# Designing a minibinder against Cmr5

The surface this binder covers is mostly helical, with a hydrophobic strip of leucine, isoleucine and phenylalanine flanked by charged side chains. It belongs to Cmr5, a CRISPR type III-B protein from a Candidatus Aenigmatarchaeota archaeon.

Target sequence: MKPQKNNKGNEVRRRKTVGFSSSKGDVTKAQDLALAVTNLISLEEHLAFTAMKTGNSDFHEMAKAVRKIRIMCLRNLIGEPAGELWCSSKHALSAMMRLFEVASKEEGKKCEEYMKAAFDLYQLFWLFKEIGNDGTKTKKA

The starting binder has three helices and 63 residues: SPEAEEILDKIRKILAEAKEAVKKHGLFSPESIRYIDQIMDLLREFRDKGFSDEDNQELARIL

Here is the predicted structure of the unmutated complex.
């Protein structure tokens, strides 16, 4: 079945996209950075486990290097918050990633349940960022 | 849609209250947790209603 020149069906998106070329940036720098932090946490853990499994401390040193990058990225994302927000933000993203991975190995209702839980943690991360900065951090900055 | 805007308005109001509660009592205080729970319920309702991309982008802007 060939497309029927669906321009009219996409005009709402196109008007929004044309008037908002930043709508590609609705996956904002902050959203991309949150996902990068999530992946850095996973890499950091993998390297640490590999060091334990192999007895090769080079993997441990690489995990330390990754940790420094992850700390910088998370700080850029959520600023310099109280320690409770820092830990909660990190663990929410880590748990979210693990739930997405578990969901990918499930089917049907269980997959849906884990996907929803993972999405809840993603939304909770943004909620923590929004309310945990006491409103002094402006989104315009 | 008007239904989406109603939920978004509730979220905006409770977000303002949550920010005040966090300032006064801390992020993990019982007061703040009650607001967080309310917002999470609204977010789940918003997701389950299947609103448009435009409505979802407005939600993302609020958070």
């Amino acid at each position: 079945m060939k497309p029927q020149k669906n321009n009219k069906g996409n005009e709402v998106r196109r008007r929004k996209t044309v008037g908002f070329s930043s709508s590609k940036g609705d996956v904002t720098k902050a959203q991309d950075l949150a996902l990068a932090v999530t992946n850095l946490i996973s890499l950091e853990e993998h390297l640490a486990f590999t060091a334990m499994k192999t007895g090769n401390s080079d993997f441990h040193e690489m995990a330390k290097a990754v940790r420094k990058i992850r700390i910088m990225c998370l700080r850029n994302l959520i600023g310099e918050p109280a320690g409770e927000l820092w830990c909660s933000s990190k663990h929410a993203l880590s748990a979210m990633m693990r739930l997405f991975e578990v969901a990918s190995k499930e089917e049907g209702k269980k997959c849906e349940e884990y996907m929803k839980a993972a999405f809840d943690l993603y939304q909770l991360f943004w909620l923590f960022k929004e309310i945990g900065n006491d409103g002094t951090k402006t989104k315009k900055a | 849609s008007p239904e989406a805007e109603e939920i978004l308005d509730k979220i905006r109001k409770i977000l303002a209250e949550a920010k005040e509660a966090v300032k006064k009592h801390g992020l993990f205080s019982p007061e703040s947790i009650r607001y967080i729970d309310q917002i999470m319920d609204l977010l789940r309702e918003f997701r389950d209603k299947g609103f448009s991309d435009e409505d979802n982008q407005e939600l993302a802007r609020i958070l």

Every structure and outcome here is computed, not measured. Each variant is compared with the template, the best design so far. Residues belong to the binder unless marked as the target's.

## Helix 2 and helix 3

I36V+I39L alters two residues on the strip: I36 rests on target L127 and I131, and I39 on target L127. Predicted binding is about unchanged. L39 keeps its contact while the shorter V36 only grazes the surface. The binder shifts, and new contacts from L15 and R61 may compensate. The template stays.

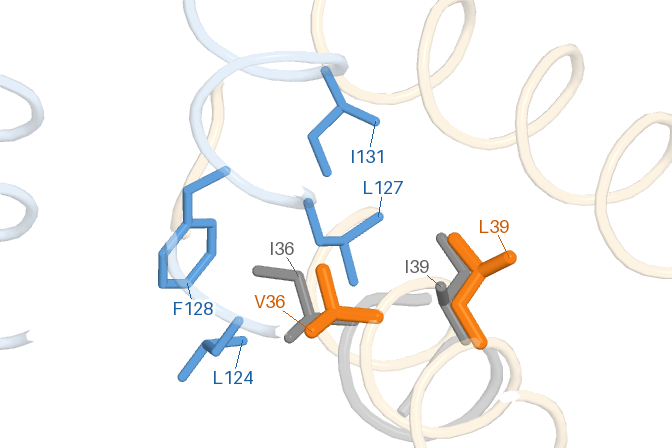
I36V+I39L by target L127 and I131, with old side chains gray, new ones orange and target residues blue. Here and below, any dashes link polar atoms that lie close in one sampled model; a bond that most other predictions lack is treated as absent in the text.

E54D+Q57L changes helix 3, where E54 lies against target K16 and Q57 brushes it. The pair is predicted to favor binding and becomes the template. In a shifted pose, L57 meets target Q4, K24 and V27, and R61 hydrogen-bonds to the backbone of target S22. D54 makes little contact, so nonpolar packing by the leucine is the likelier contributor.

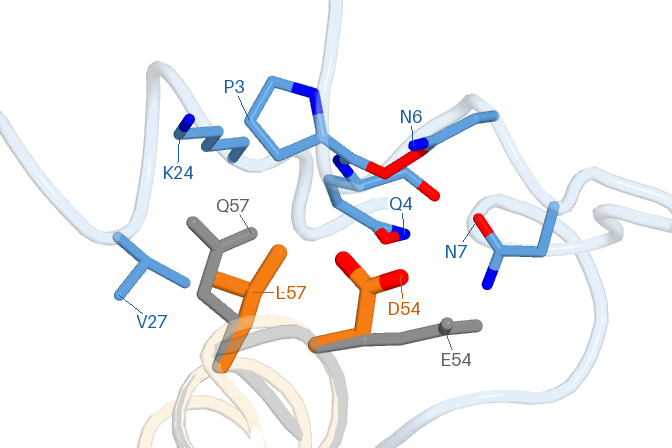
E54D+Q57L near target Q4, K24 and V27, with the old binder laid onto the new pose.

L27K+L57W replaces that leucine and another in the loop, which contacts target L85, F128 and I131. Modelled binding is greatly diminished. W57 still reaches target K24 and V27, but K27 hardly engages. A charge probably suits the loop's hydrophobic patch poorly, though tryptophan's bulk may also cost something.

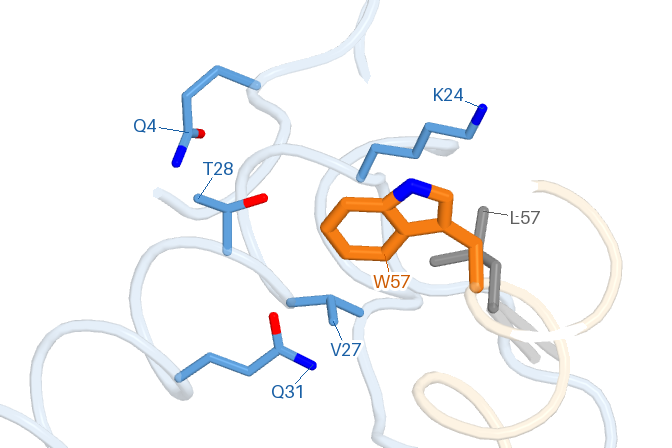
L57W beside target Q4, K24 and V27.

E6R+L57Q changes E6, which has no steady contact, and removes the leucine from target Q4, K24 and V27. It appears detrimental to predicted binding. Q57 keeps only target K24, and R61 loses its hydrogen bond as the pose moves. This supports a nonpolar residue at 57.

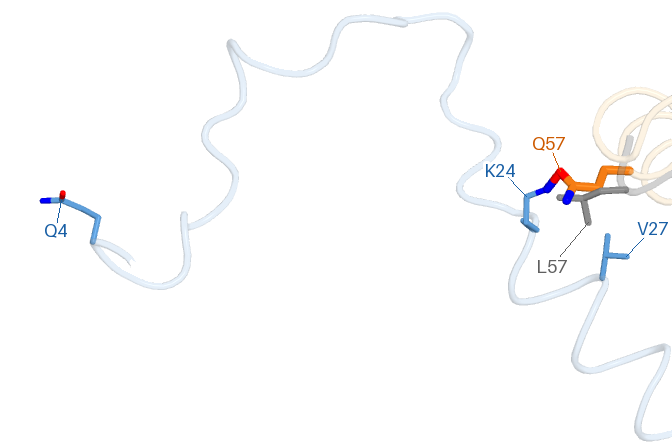
L57Q beside target Q4, K24 and V27.

In I36N+E58D, the outgoing I36 covers target L127 and I131, while E58 skims target K16. The variant is expected to bind far less tightly. No reliable pose emerges, but an amide on the hydrophobic strip is the natural suspect, since it would give up water without an obvious hydrogen-bond partner.

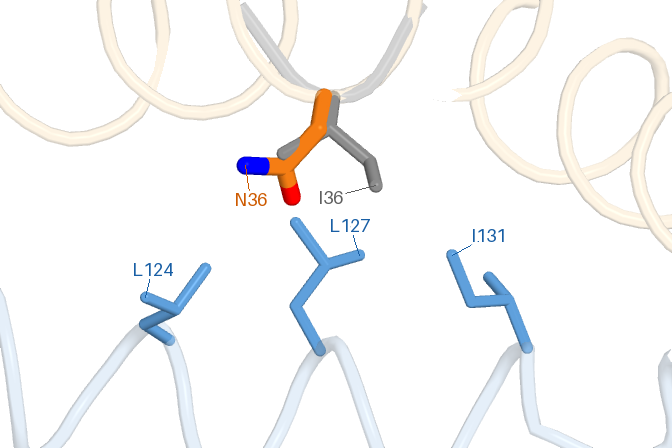
I36N laid onto the earlier pose, by target L124, L127 and I131.

## The hydrophobic strip

L27F+D54E swaps the leucine on target L85, F128 and I131, and an aspartate grazing the target's N-terminus. Computed binding is essentially unaltered, so the template stays. F27 keeps the same partners and E54 has no steady ones. An aromatic ring seems an adequate substitute for this leucine.

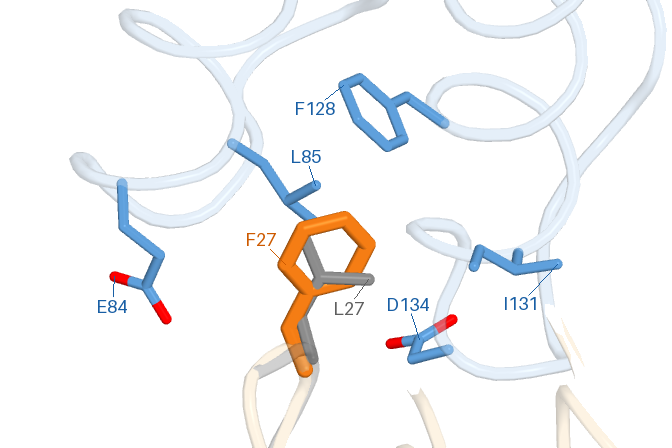
L27F among target L85, F128 and I131.

I36L+L57M changes the residues on target L127 and I131 and on target Q4, K24 and V27, respectively. Predicted binding is roughly unchanged, and neither swap is kept. L36 holds the same partners and M57 retains target K24 and V27, suggesting that both sites accept some variation in nonpolar shape.

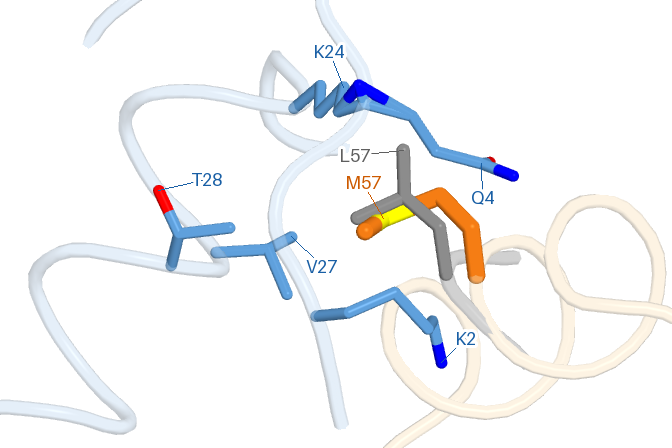
L57M near target Q4, K24 and V27.

M40E+L57M repeats that swap at 57 and replaces M40, which spans target D120, L124 and L127. The pair strongly disfavors modelled binding. E40 keeps only target L124, and L27 and I36 also lose some packing. Since M57 is tolerated in the previous variant, the likely problem is a carboxylate among leucines and near target D120.

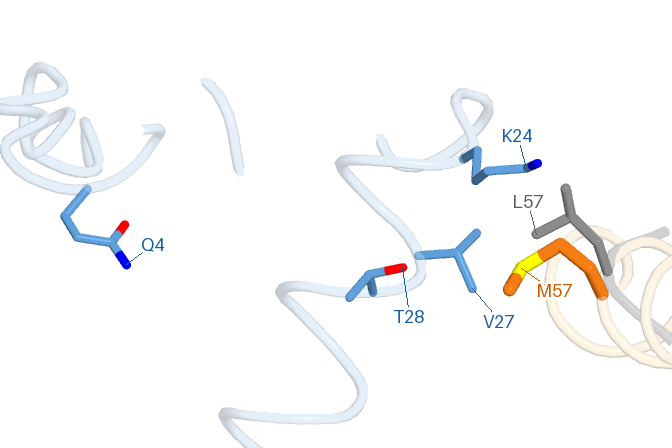
L57M by target K24, V27 and T28.

## The polar rim and the loop

R44I+A60Q replaces R44, salt-bridged to target D120, and A60, which scarcely reaches target V27 and Q31. It appears beneficial to predicted binding and becomes the template. The pose shifts, I44 leans on target D120, and Q60 hydrogen-bonds to target Q123. That bond may outweigh the lost salt bridge, though the swaps are not tested separately.

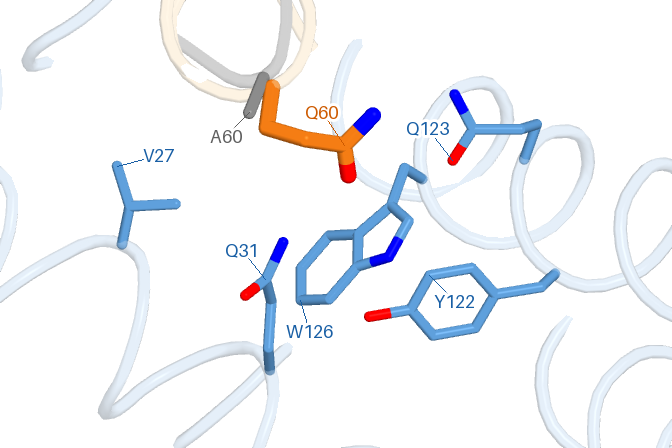
A60Q among target V27, Q31, Q123 and W126.

F28W+D53A changes the ring lying on target E84 and an aspartate without steady contact. This variant is expected to bind more tightly, and both swaps are carried forward. W28 still lies on target E84 and A53 remains free, so the contacts do not explain the gain.

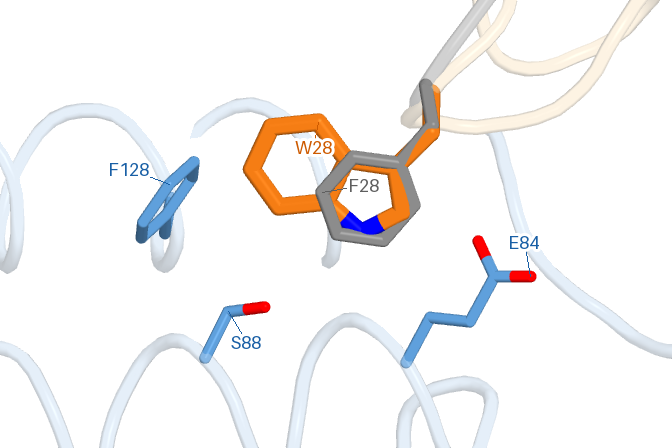
F28W by target E84, S88 and F128.

E5Q+W28F takes the tryptophan off target E84 and alters E5, which lacks a steady partner. Computed binding is weaker. F28 keeps the contact, L27 gains target I131, and D48 forms a salt bridge with target K116. With A53 still present, the loss points toward the larger ring being useful, although E5Q could contribute.

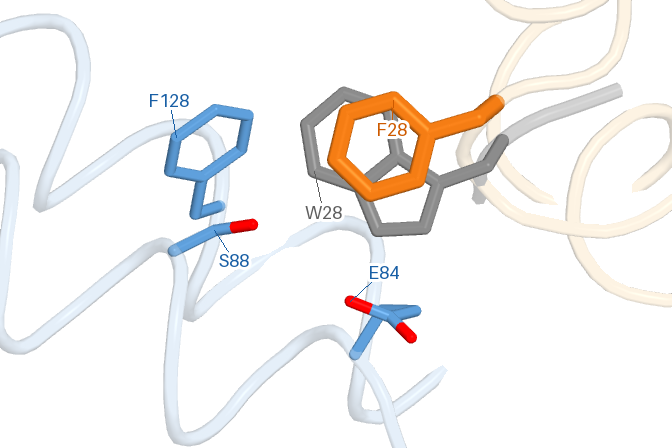
W28F by target E84, S88 and F128.

## Along the target's C-terminal helix

K19E+L43E replaces K19, which pairs with target E130 and touches target D134, and L43, which brushes target Q123. Predicted binding is sharply reduced, with no dependable pose. Charge repulsion is plausible, because position 19 faces acidic residues, but E43 could also disturb the binder's fold.

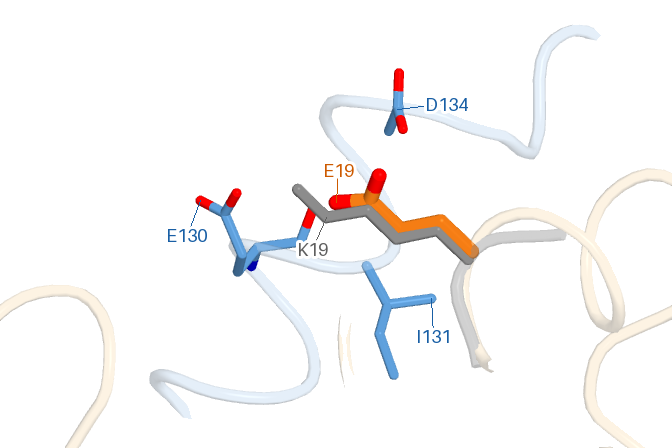
K19E laid onto the earlier pose, by target E130, I131 and D134.

L43I+L63V changes L43, at the edge of target Q123, and the terminal leucine on target W126 and L127. It disfavors modelled binding. I43 now contacts target Q123, and V63 trades its hydrophobic partners for a backbone hydrogen bond there. The binder shifts, taking L57 off target K24 and V27 and bringing E58 near target E130. Lost packing and repulsion probably outweigh the gains.

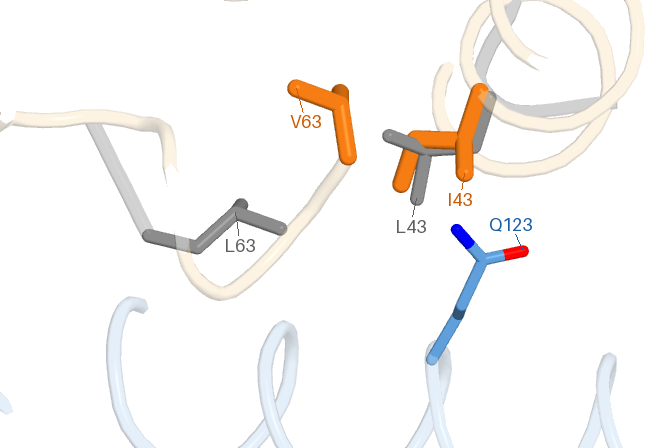
L43I+L63V around target Q123, with the old binder laid onto the new pose.

V22F+R47K alters V22, on target I131, and R47, which lies along target K116 and F119 and salt-bridges to target D120. Predicted binding is much diminished. F22 adds target L85 and G132, but K47 keeps only target F119, and Q60 loses its hydrogen bond. Extra packing apparently cannot replace those polar links.

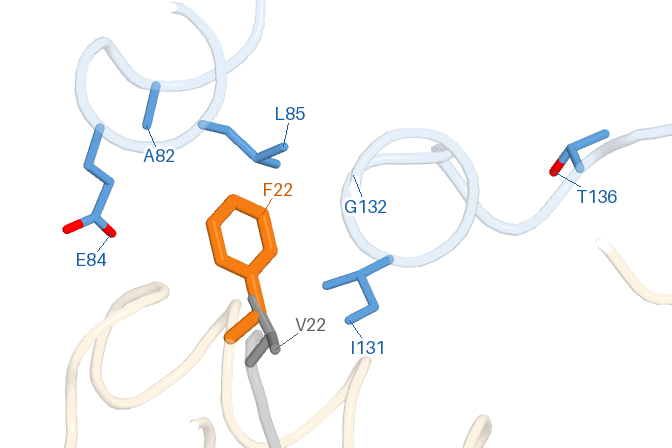
V22F among target L85, I131 and G132.

L15H+Q60L replaces the leucine against target E130 and the glutamine bonded to target Q123. It appears severely detrimental to predicted binding, and the binder cannot be placed with confidence. Leucine cannot make Q60's side-chain bond, and histidine may pack poorly at 15; either could be responsible.

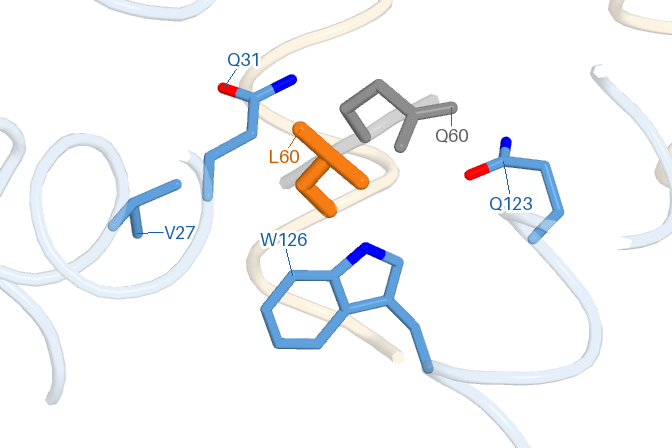
Q60L near target V27, Q123 and W126.

## Helix 3 and the loop

L57I+I62Q changes L57, on target K24 and V27, and I62, which grazes target E130. Binding is expected to be far weaker. I57 keeps its partners and adds target Q31, but Q62 has no steady contact, and Q60 loses its bond in a shifted pose. Beta-branching at 57 or polarity at 62 may reseat helix 3.

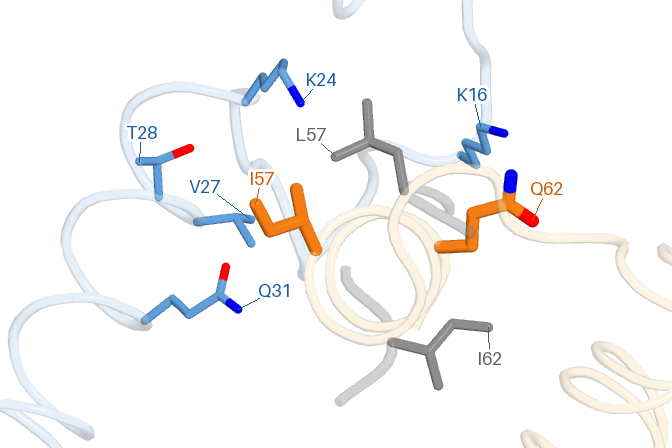
L57I+I62Q with target K24, V27 and Q31, the old binder laid onto the new pose.

K19L+L27E replaces the lysine paired with target E130 and the leucine on target E84, L85 and F128. Computed binding is much weaker, without a trustworthy pose. L19 cannot form a salt bridge, and E27 would bring negative charge to a hydrophobic patch beside target E84, so both may hurt.

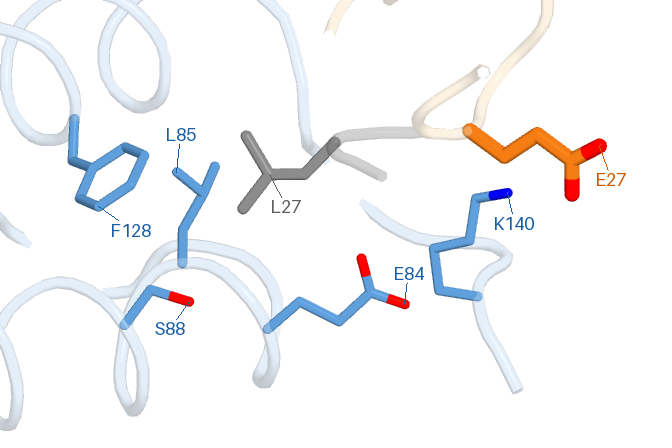
L27E laid onto the earlier pose, by target E84, L85 and F128.

L27R+W28H changes that same leucine and the tryptophan on target E84. Predicted binding is greatly reduced. H28 hydrogen-bonds to target E84, but R27 retains only target L85. Every variant with a charge at 27 fares badly, suggesting a need for nonpolar packing, though each carries a second swap.

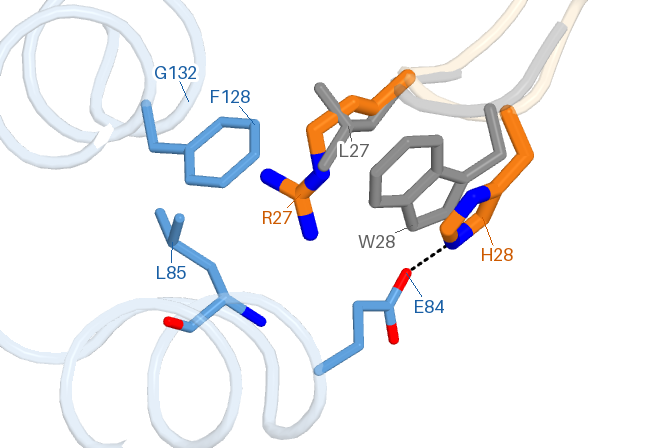
L27R+W28H by target E84, L85 and F128, with the old binder laid onto the new pose.

L59F+I62R alters residues that only skim target Q123 and E130, respectively. It strongly disfavors modelled binding. Neither new side chain engages firmly, the pose moves, and Q60 and R61 both lose their hydrogen bonds. The original residues may help position helix 3.

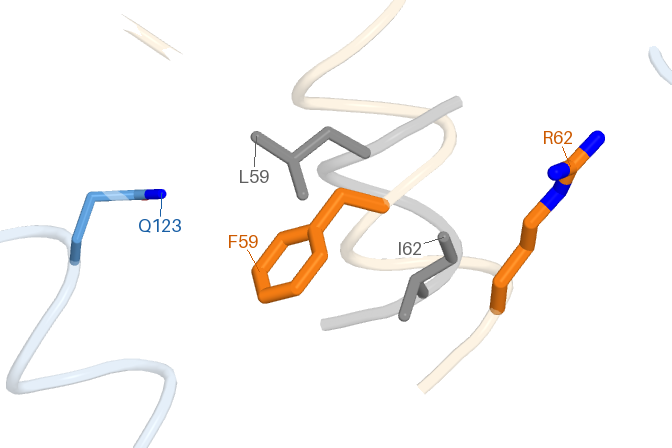
L59F+I62R with target Q123.

## What this surface wants

The best design carries F28W+R44I+D53A+E54D+Q57L+A60Q. Its modelled interface is confident, and its predicted binding is far better than the start's.

Final sequence: SPEAEEILDKIRKILAEAKEAVKKHGLWSPESIRYIDQIMDLLIEFRDKGFSADDNLELQRIL

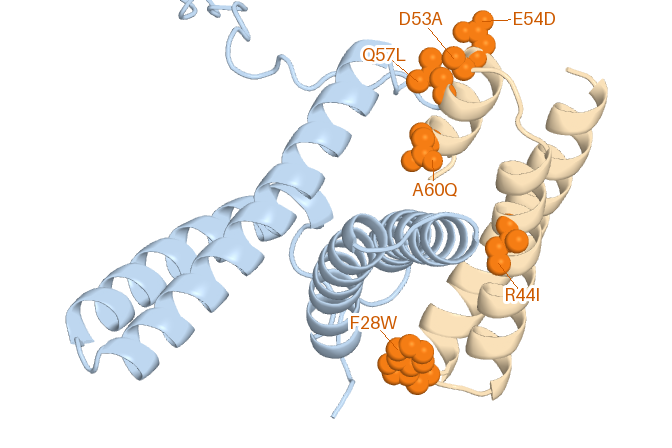
The final complex, with the target pale blue, the binder pale orange and side chains that differ from the start as orange spheres.

The predictions favor a nonpolar center, with aliphatic residues at 22, 36 and 39, M40 and L63 covering target L124, W126, L127 and I131. In the loop they favor leucine or phenylalanine at 27 and tryptophan at 28. Leucine or methionine at 57 extends the interface to target K24 and V27.

Around that center they favor specific polar links: K19 to target E130, R47 to target D120, Q60 to target Q123 and R61 to the backbone of target S22. Because the swaps come in pairs, these assignments remain inferences. The changes to avoid appear to be charge at 27 or 40, polarity at 36 or 62, loss of the positive charge at 19, and swaps that move helix 3 off its partners, even when they add contacts elsewhere.